Mutations in a nanobody modelled against an iron-sulfur cluster assembly protein

The target was an iron-sulfur cluster assembly protein from Candidatus Midichloriaceae.

Target sequence: MDLKDFIPQNSGEIFKDFTKEQISSINKIDNIRDKVIAILKLIYDPEISVNIWDLGLIYNIDISKKNIINIKMTLTSPTCPVADAIPQEIKTKIKSIITEAKEVNVELVWKPKWDKSMMTEEAKFILDLF

Starting nanobody, numbered sequentially along the chain: QVQLVESGGGLVQAGGSLRLSCAASERSDNIYPMGWFRQAPGKEREFVAAINRSGDRTDYADSVKGRFTISRDNNKNTISLQMNSLKPEDTAVYYCAAAVMVYDGGQPIFIIHWGQGTQVTVSS

Here is the predicted structure of the unmutated complex.
């Protein structure tokens, strides 16, 4: 059994295209790091329905002087049926929106183990987990 | 679209009290927890207090526990924050927040709707 067996029938709709308004707002941002963060705030965990930045899934963003973007991230569970889809969605959205990015690399890591204390206060508020 | 209208901010001396209010523009079954965040000059916005949809569960930031009380009107989407024993470090813009479920291409997601903010200034 592999991850494709658990992808919902409407999986193409899980990671919808950003609206023209969302893309315009991202393009008004002055620096690449803040553009990346804005993009991550628009990518939602398909099971929790909260964006992956506020869930605390992004452990590191490193951007070289040559605009090579390296992201280390995790998932809320290593058994997530769409685990590979989230890193690919990040790559696809960053490459399509941040045209000055020369390369985008997303590494899935499992240490430190994700835990709900890593969520932002916004995510804890949404999920009623204070 | 939900709009949040805050009131009750102002200037008060240390040790004093203020009561903030926030009303959602429409009653909606897709409004979940409501609460308050605050932002002092030069700092990031921080959580203050939250109350769940039914009003029977409340949560507070450690810095305000025992001094602030959040409440919710059972008949309306209105919350209040009673702020007692105010300190100069409570000086901030206070933002009402509501977690709202919306549909993005058929998938439910949660977003936070924010009020415009109300200034609370505590003089020493």
């Amino acid at each position: 059994m592999d991850l494709k067996d658990f992808i919902p029938q409407n999986s193409g709709e899980i990671f919808k295209d950003f609206t023209k308004e969302q893309i315009s707002s991202i393009n008004k941002i002055d620096n690449i790091r803040d553009k990346v963060i804005a993009i991550l705030k628009l990518i939602y965990d398909p099971e929790i329905s909260v964006n992956i930045w506020d869930l605390g899934l992004i452990y590191n963003i490193d951007i070289s002087k040559k605009n090579i973007i390296n992201i280390k991230m995790t998932l809320t569970s290593p058994t997530c049926p769409v685990a590979d889809a989230i890193p690919q969605e990040i790559k696809t959205k960053i490459k399509s929106i941040i045209t000055e990015a020369k390369e985008v690399n997303v590494e899935l890591v499992w240490k430190p183990k994700w835990d709900k204390s890593m969520m932002t206060e916004e995510a804890k508020f949404i999920l009623d987990l204070f | 679209q939900v709009q949040l209208v805050e009131s009750g901010g102002g200037l008060v001396q240390a040790g004093g009290s203020l009561r903030l209010s926030c009303a959602a523009s429409e009653r909606s079954d897709n409004i979940y927890p409501m609460g308050w965040f605050r932002q002092a000059p030069g700092k990031e916005r921080e959580f203050v207090a939250a109350i769940n949809r039914s009003g029977d569960r409340t949560d507070y930031a450690d810095s305000v526990k025992g001094r602030f009380t959040i409440s919710r009107d059972n008949n309306k989407n209105t919350i209040s924050l009673q702020m007692n024993s105010l300190k100069p470090e409570d000086t901030a813009v206070y933002y009402c927040a509501a977690a709202v479920m919306v549909y993005d291409g058929g998938q439910p997601i949660f977003i936070i709707h924010w009020g415009q903010g109300t200034q609370v200034t505590v003089s020493s």

Every structure and outcome below was predicted by computer, and nothing was measured in the laboratory.

Round 1 combined G35Y in CDR1 with D59F in CDR2, and the design ranked far worse. Binder Gly35 had only grazed target Phe125, while binder Asp59 lay near the like charge of target Asp128. The variant could not be placed reliably on the target. Either aromatic ring may have been too bulky, and both mutations were discarded.

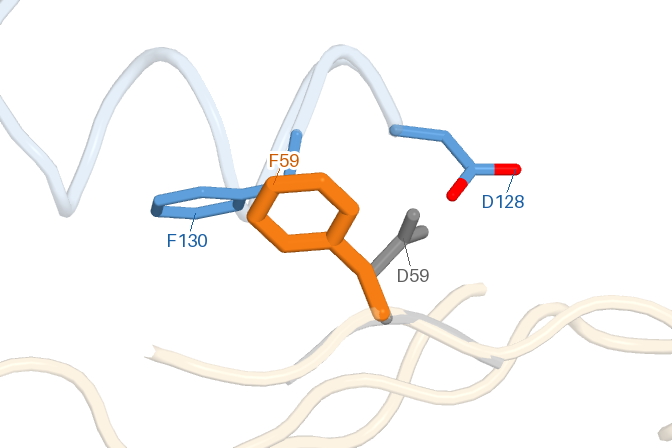
D59F overlaid on the parent pose near target Asp128 and Phe130, with the old side chain gray, the new one orange and target residues blue. Each close-up shows one of several predicted models, with close polar atoms joined by dashes; a bond that most other predictions lack is treated as absent in the text.

Round 2 made F110L in CDR3, and predicted affinity rose. Like the phenylalanine, Leu110 formed a backbone-to-backbone hydrogen bond with target Ser49 and lay against Ser49 and Ile126, but it also reached Val50. Elsewhere, binder Ala50 met target Phe130, and binder Arg57 gained a salt bridge to Asp128 and a hydrogen bond to the Phe130 backbone. The smaller side chain may have let the nanobody seat more closely. This variant became the parent sequence.

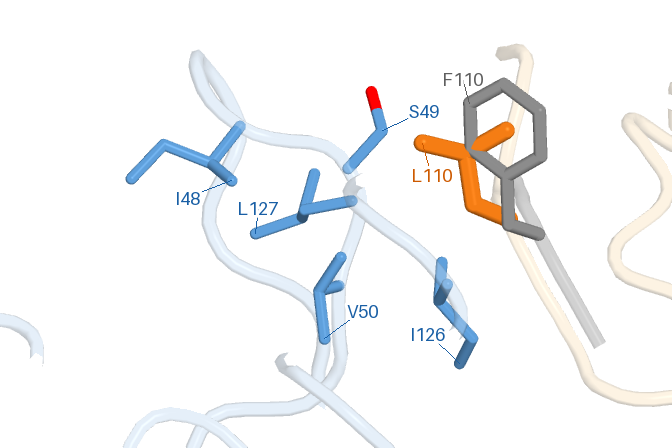
F110L beside target Ser49, Val50 and Ile126.

In round 3, D59F was tested alone, and the modelled interface deteriorated sharply. Binder Asp59 rested against target Phe130 in the parent, whereas the variant had no dependable binding geometry. A second ring at this site probably crowded the target's C-terminal residue. Asp59 was kept.

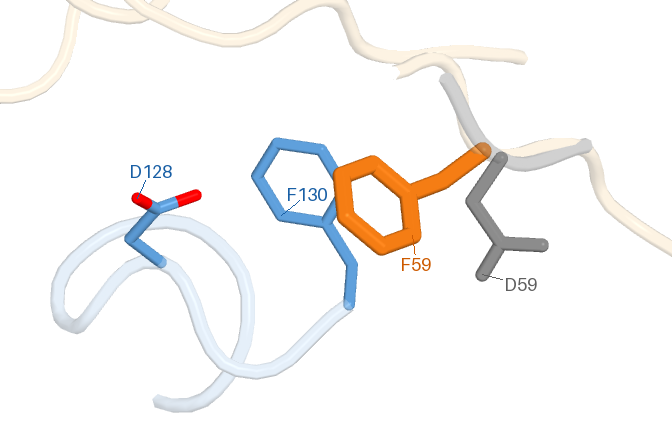
D59F overlaid on the parent pose near target Asp128 and Phe130.

Round 4 paired P33E in CDR1 with P108A in CDR3, and predicted affinity fell steeply. Binder Pro33 had contacted target Phe130, and the backbone of binder Pro108 had hydrogen-bonded to target Ser49. No trustworthy complex emerged. A carboxylate may suit the aromatic and acidic target tail poorly, and removing prolines can loosen loops, but the two effects were not separated. Neither mutation was retained.

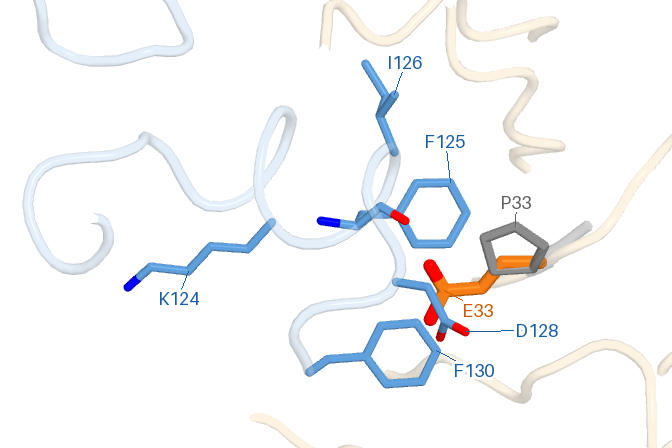
P33E overlaid on the parent pose near target Phe125, Asp128 and Phe130.

With Y32H in CDR1 and I111K in CDR3, in round 5, the modelled interaction got stronger. Binder residue 32 made no consistent target contact as tyrosine or histidine, and residue 111 only brushed target Tyr44 and Ile126 before and after. The contacts did not explain the gain. Both mutations entered the parent sequence.

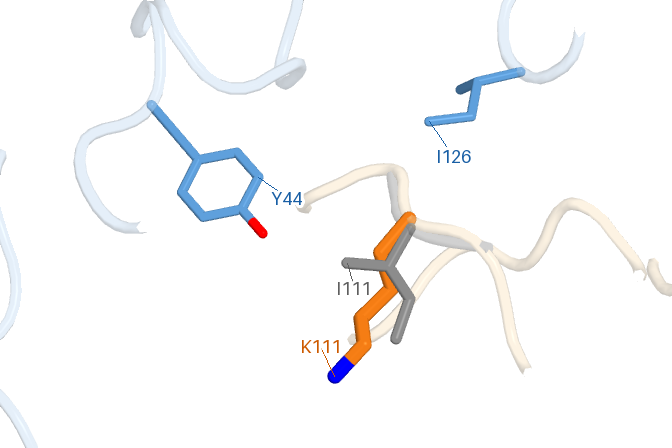
I111K near target Tyr44 and Ile126.

Round 6 restored the original CDR3 residue with L110F, and the design ranked far worse. Binder Phe110 kept the backbone bond to target Ser49 and touched Ser49, Val50 and Ile126, just as leucine had. The only contact lost was a distant one, between binder Asn52 and target Phe130. As in round 2, a rigid ring here may have disturbed the seating of CDR2. Leu110 stayed.

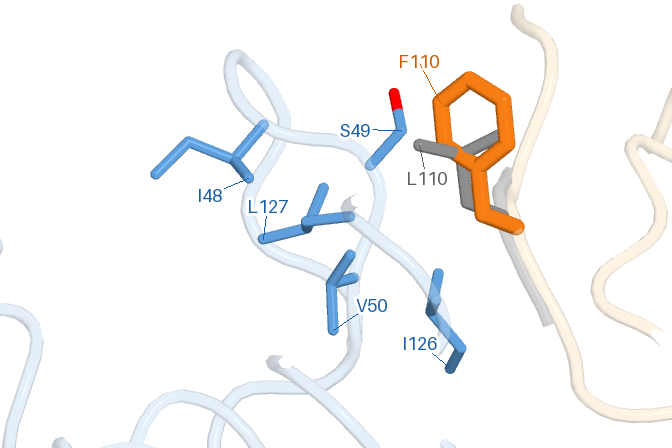
L110F beside target Ser49, Val50 and Ile126.

Round 7 introduced D104K, I109Q and L110K together in CDR3, and predicted affinity increased. Binder residue 104, formerly at the fringe of target Lys16, now also skimmed Thr19 and Gln22. Gln109 took over the isoleucine's contact with target Tyr44. Lys110 preserved the backbone bond and all three contacts of leucine, plausibly through the hydrocarbon part of its side chain, and binder Pro108 newly pressed against target Ser49. No single mutation could be credited, and all three were carried forward.

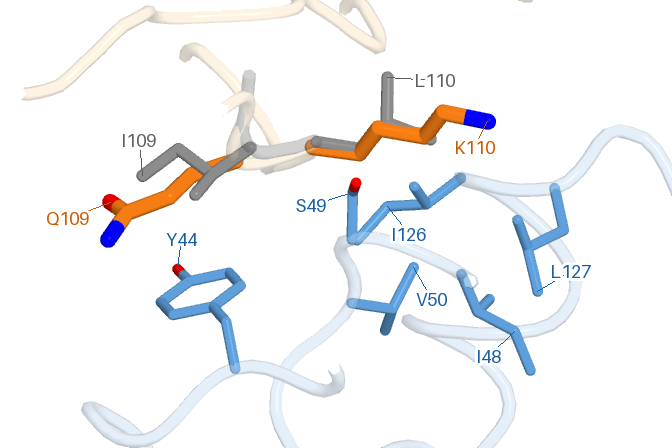
L110K and I109Q with target Tyr44, Ser49, Val50 and Ile126.

P108L, in round 8, left predicted affinity essentially unchanged. Binder Leu108 retained both the backbone hydrogen bond and the close contact with target Ser49, although binder Lys110 lost touch with target Ile126. Since that bond came from the main chain, it apparently did not require proline. The parent sequence remained as it was.

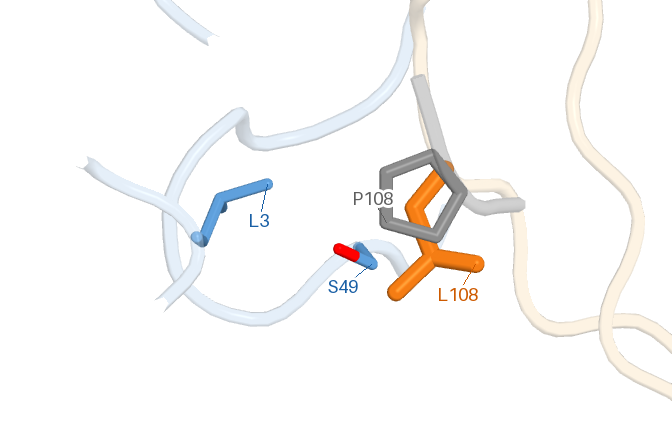
P108L near target Leu3 and Ser49.

Round 9 made Q107D and Q109K in CDR3, and the modelled interaction got much weaker. Binder Gln107 had been marginal to target Glu13 and Ile14, while Asp107 formed a salt bridge with Lys16. However, Lys109 all but left target Tyr44, and close contacts were lost from binder Pro108 to target Ser49 and from binder Lys110 to Ser49 and Val50. The loop seemed to have traded a snug fit for one ion pair. Both mutations were dropped.

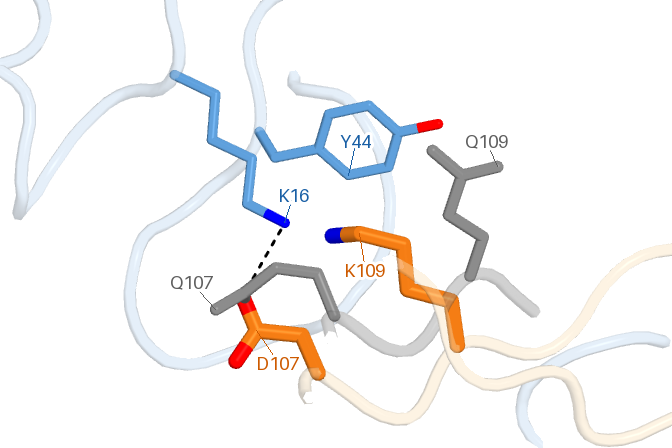
Q107D and Q109K near target Lys16 and Tyr44, with the parent overlaid on the variant's pose.

Round 10 combined D59S in CDR2 with I112V in CDR3, and the design ranked about the same. Binder Ser59 still met target Phe130, and Val112, like isoleucine, lay against target Glu122, Phe125 and Ile126. Binder Phe47 gained a backbone hydrogen bond to target Glu121, Ala99 reached Phe125, and Trp114 reached Glu122, without net benefit. The smaller side chains appeared to be tolerated together, but were not adopted.

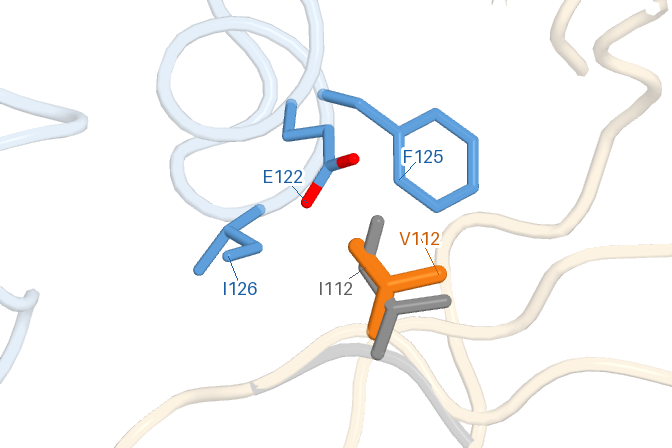
I112V against target Glu122, Phe125 and Ile126.

In round 11, R57V was made in CDR2, and predicted affinity decreased. Binder Arg57 had formed a salt bridge with target Asp128 and hydrogen bonds to the backbone of Asp128 and Phe130. Valine offered only a nonpolar contact with Phe130, which probably could not replace a long, positive hydrogen-bond donor at this acidic tail. Arg57 was retained.

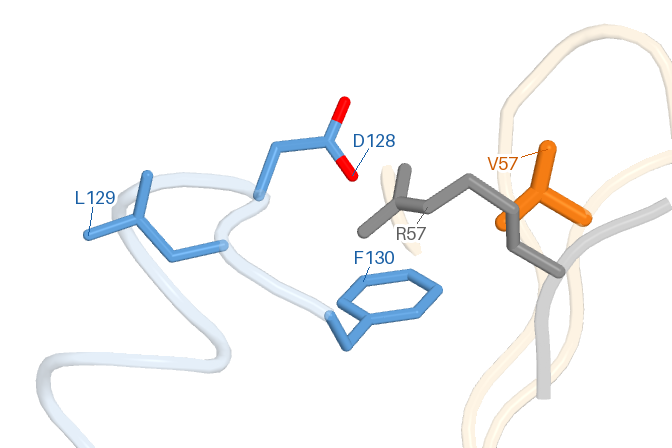
R57V beside target Asp128, Leu129 and Phe130.

Round 12 tested K110S, and the modelled interface deteriorated greatly. Binder Ser110 kept the backbone bond to target Ser49 and added another hydrogen bond to that residue's main chain, while binder Ala99 gained contact with target Phe125. Lost was the lysine's packing against Ser49, Val50 and Ile126. Serine was presumably too short to span the gap between the target's loop and helix, and Lys110 stayed.

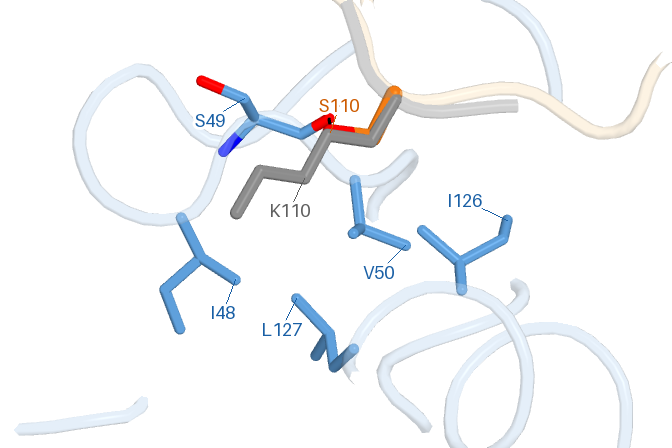
K110S beside target Ser49, Val50 and Ile126.

G35Q followed in round 13, and predicted affinity fell sharply. Binder Gly35 sat just within reach of target Phe125, and with glutamine the complex could not be modelled with confidence. The added side chain may have occupied space needed by the target's ring. The mutation was rejected.

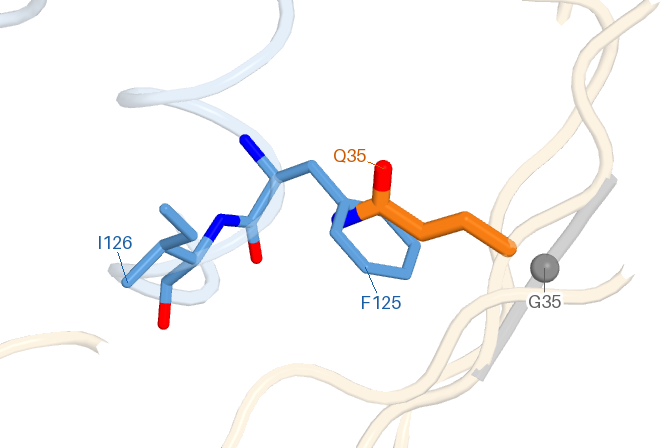
G35Q overlaid on the parent pose near target Phe125 and Ile126.

Round 14 tried G35L, and the design ranked far worse. The glycine's faint contact with target Phe125 again gave way to an uncertain placement. Because nonpolar leucine fared like polar glutamine, size was a likelier cause than polarity, consistent with the tyrosine in round 1. Gly35 was kept.

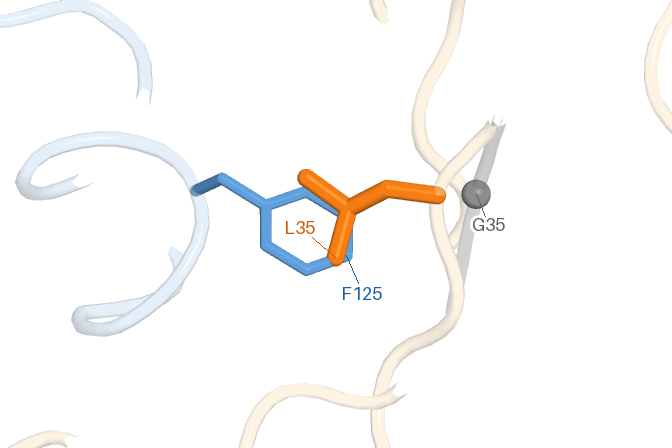
G35L overlaid on the parent pose near target Phe125.

Round 15 paired P33Y in CDR1 with A50L in CDR2, and the modelled interaction got far weaker. Binder Pro33 had contacted target Phe125, Asp128 and Phe130, and binder Ala50 had contacted both of those phenylalanines. The variant yielded no reliable arrangement. Either enlargement could have filled the space these rings occupied, and neither was kept.

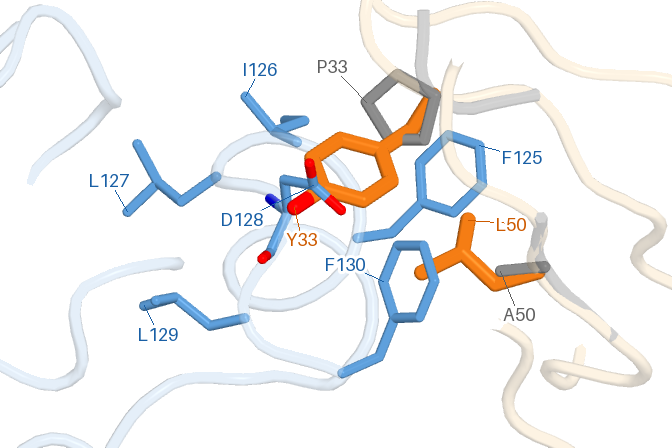
P33Y and A50L overlaid on the parent pose near target Phe125, Asp128 and Phe130.

The best design overall came from round 7 and differed from the start by Y32H, D104K, I109Q, F110K and I111K. It ranked far better than the starting nanobody, and its interface was predicted with confidence.

Final sequence: QVQLVESGGGLVQAGGSLRLSCAASERSDNIHPMGWFRQAPGKEREFVAAINRSGDRTDYADSVKGRFTISRDNNKNTISLQMNSLKPEDTAVYYCAAAVMVYKGGQPQKKIHWGQGTQVTVSS

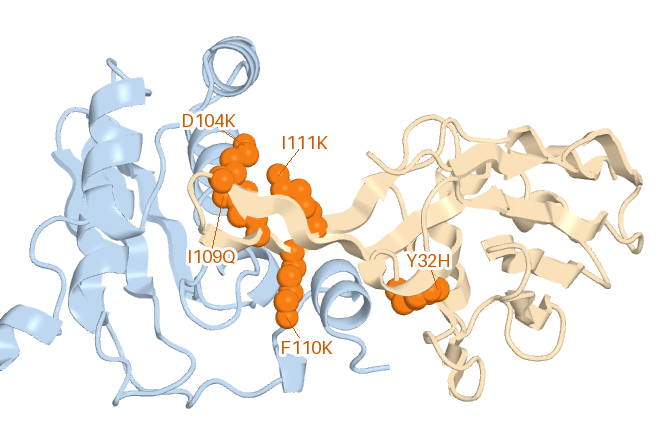
The whole final complex, with the target pale blue, the binder pale orange and side chains that differ from the start shown as orange spheres.

The predictions favored a binder that left room for the target's C-terminal helix and tail. Target Phe125 was enclosed by binder Pro33, Phe37, Ala50, Ala97 and Ile112, with Phe47 against target Glu121 and Ala99 against Ile126. Glycine was preferred at binder position 35, and the compact Pro33 and Ala50 were best left alone, although those two were only changed within pairs. At the tail, the predictions favored arginine at binder position 57 for target Asp128, and a small residue such as aspartate or serine at position 59 beside Phe130.

At the target's Tyr44 to Val50 loop, the favored CDR3 bonded to Ser49 through the backbone of positions 108 and 110 and kept Gln109 against Tyr44. Position 110 did best with a long, flexible side chain, leucine or lysine, that reached Val50 and Ile126. The predictions disfavored phenylalanine or serine there, bulk beside the target's two C-terminal phenylalanines, and new polar bonds gained at the expense of close packing.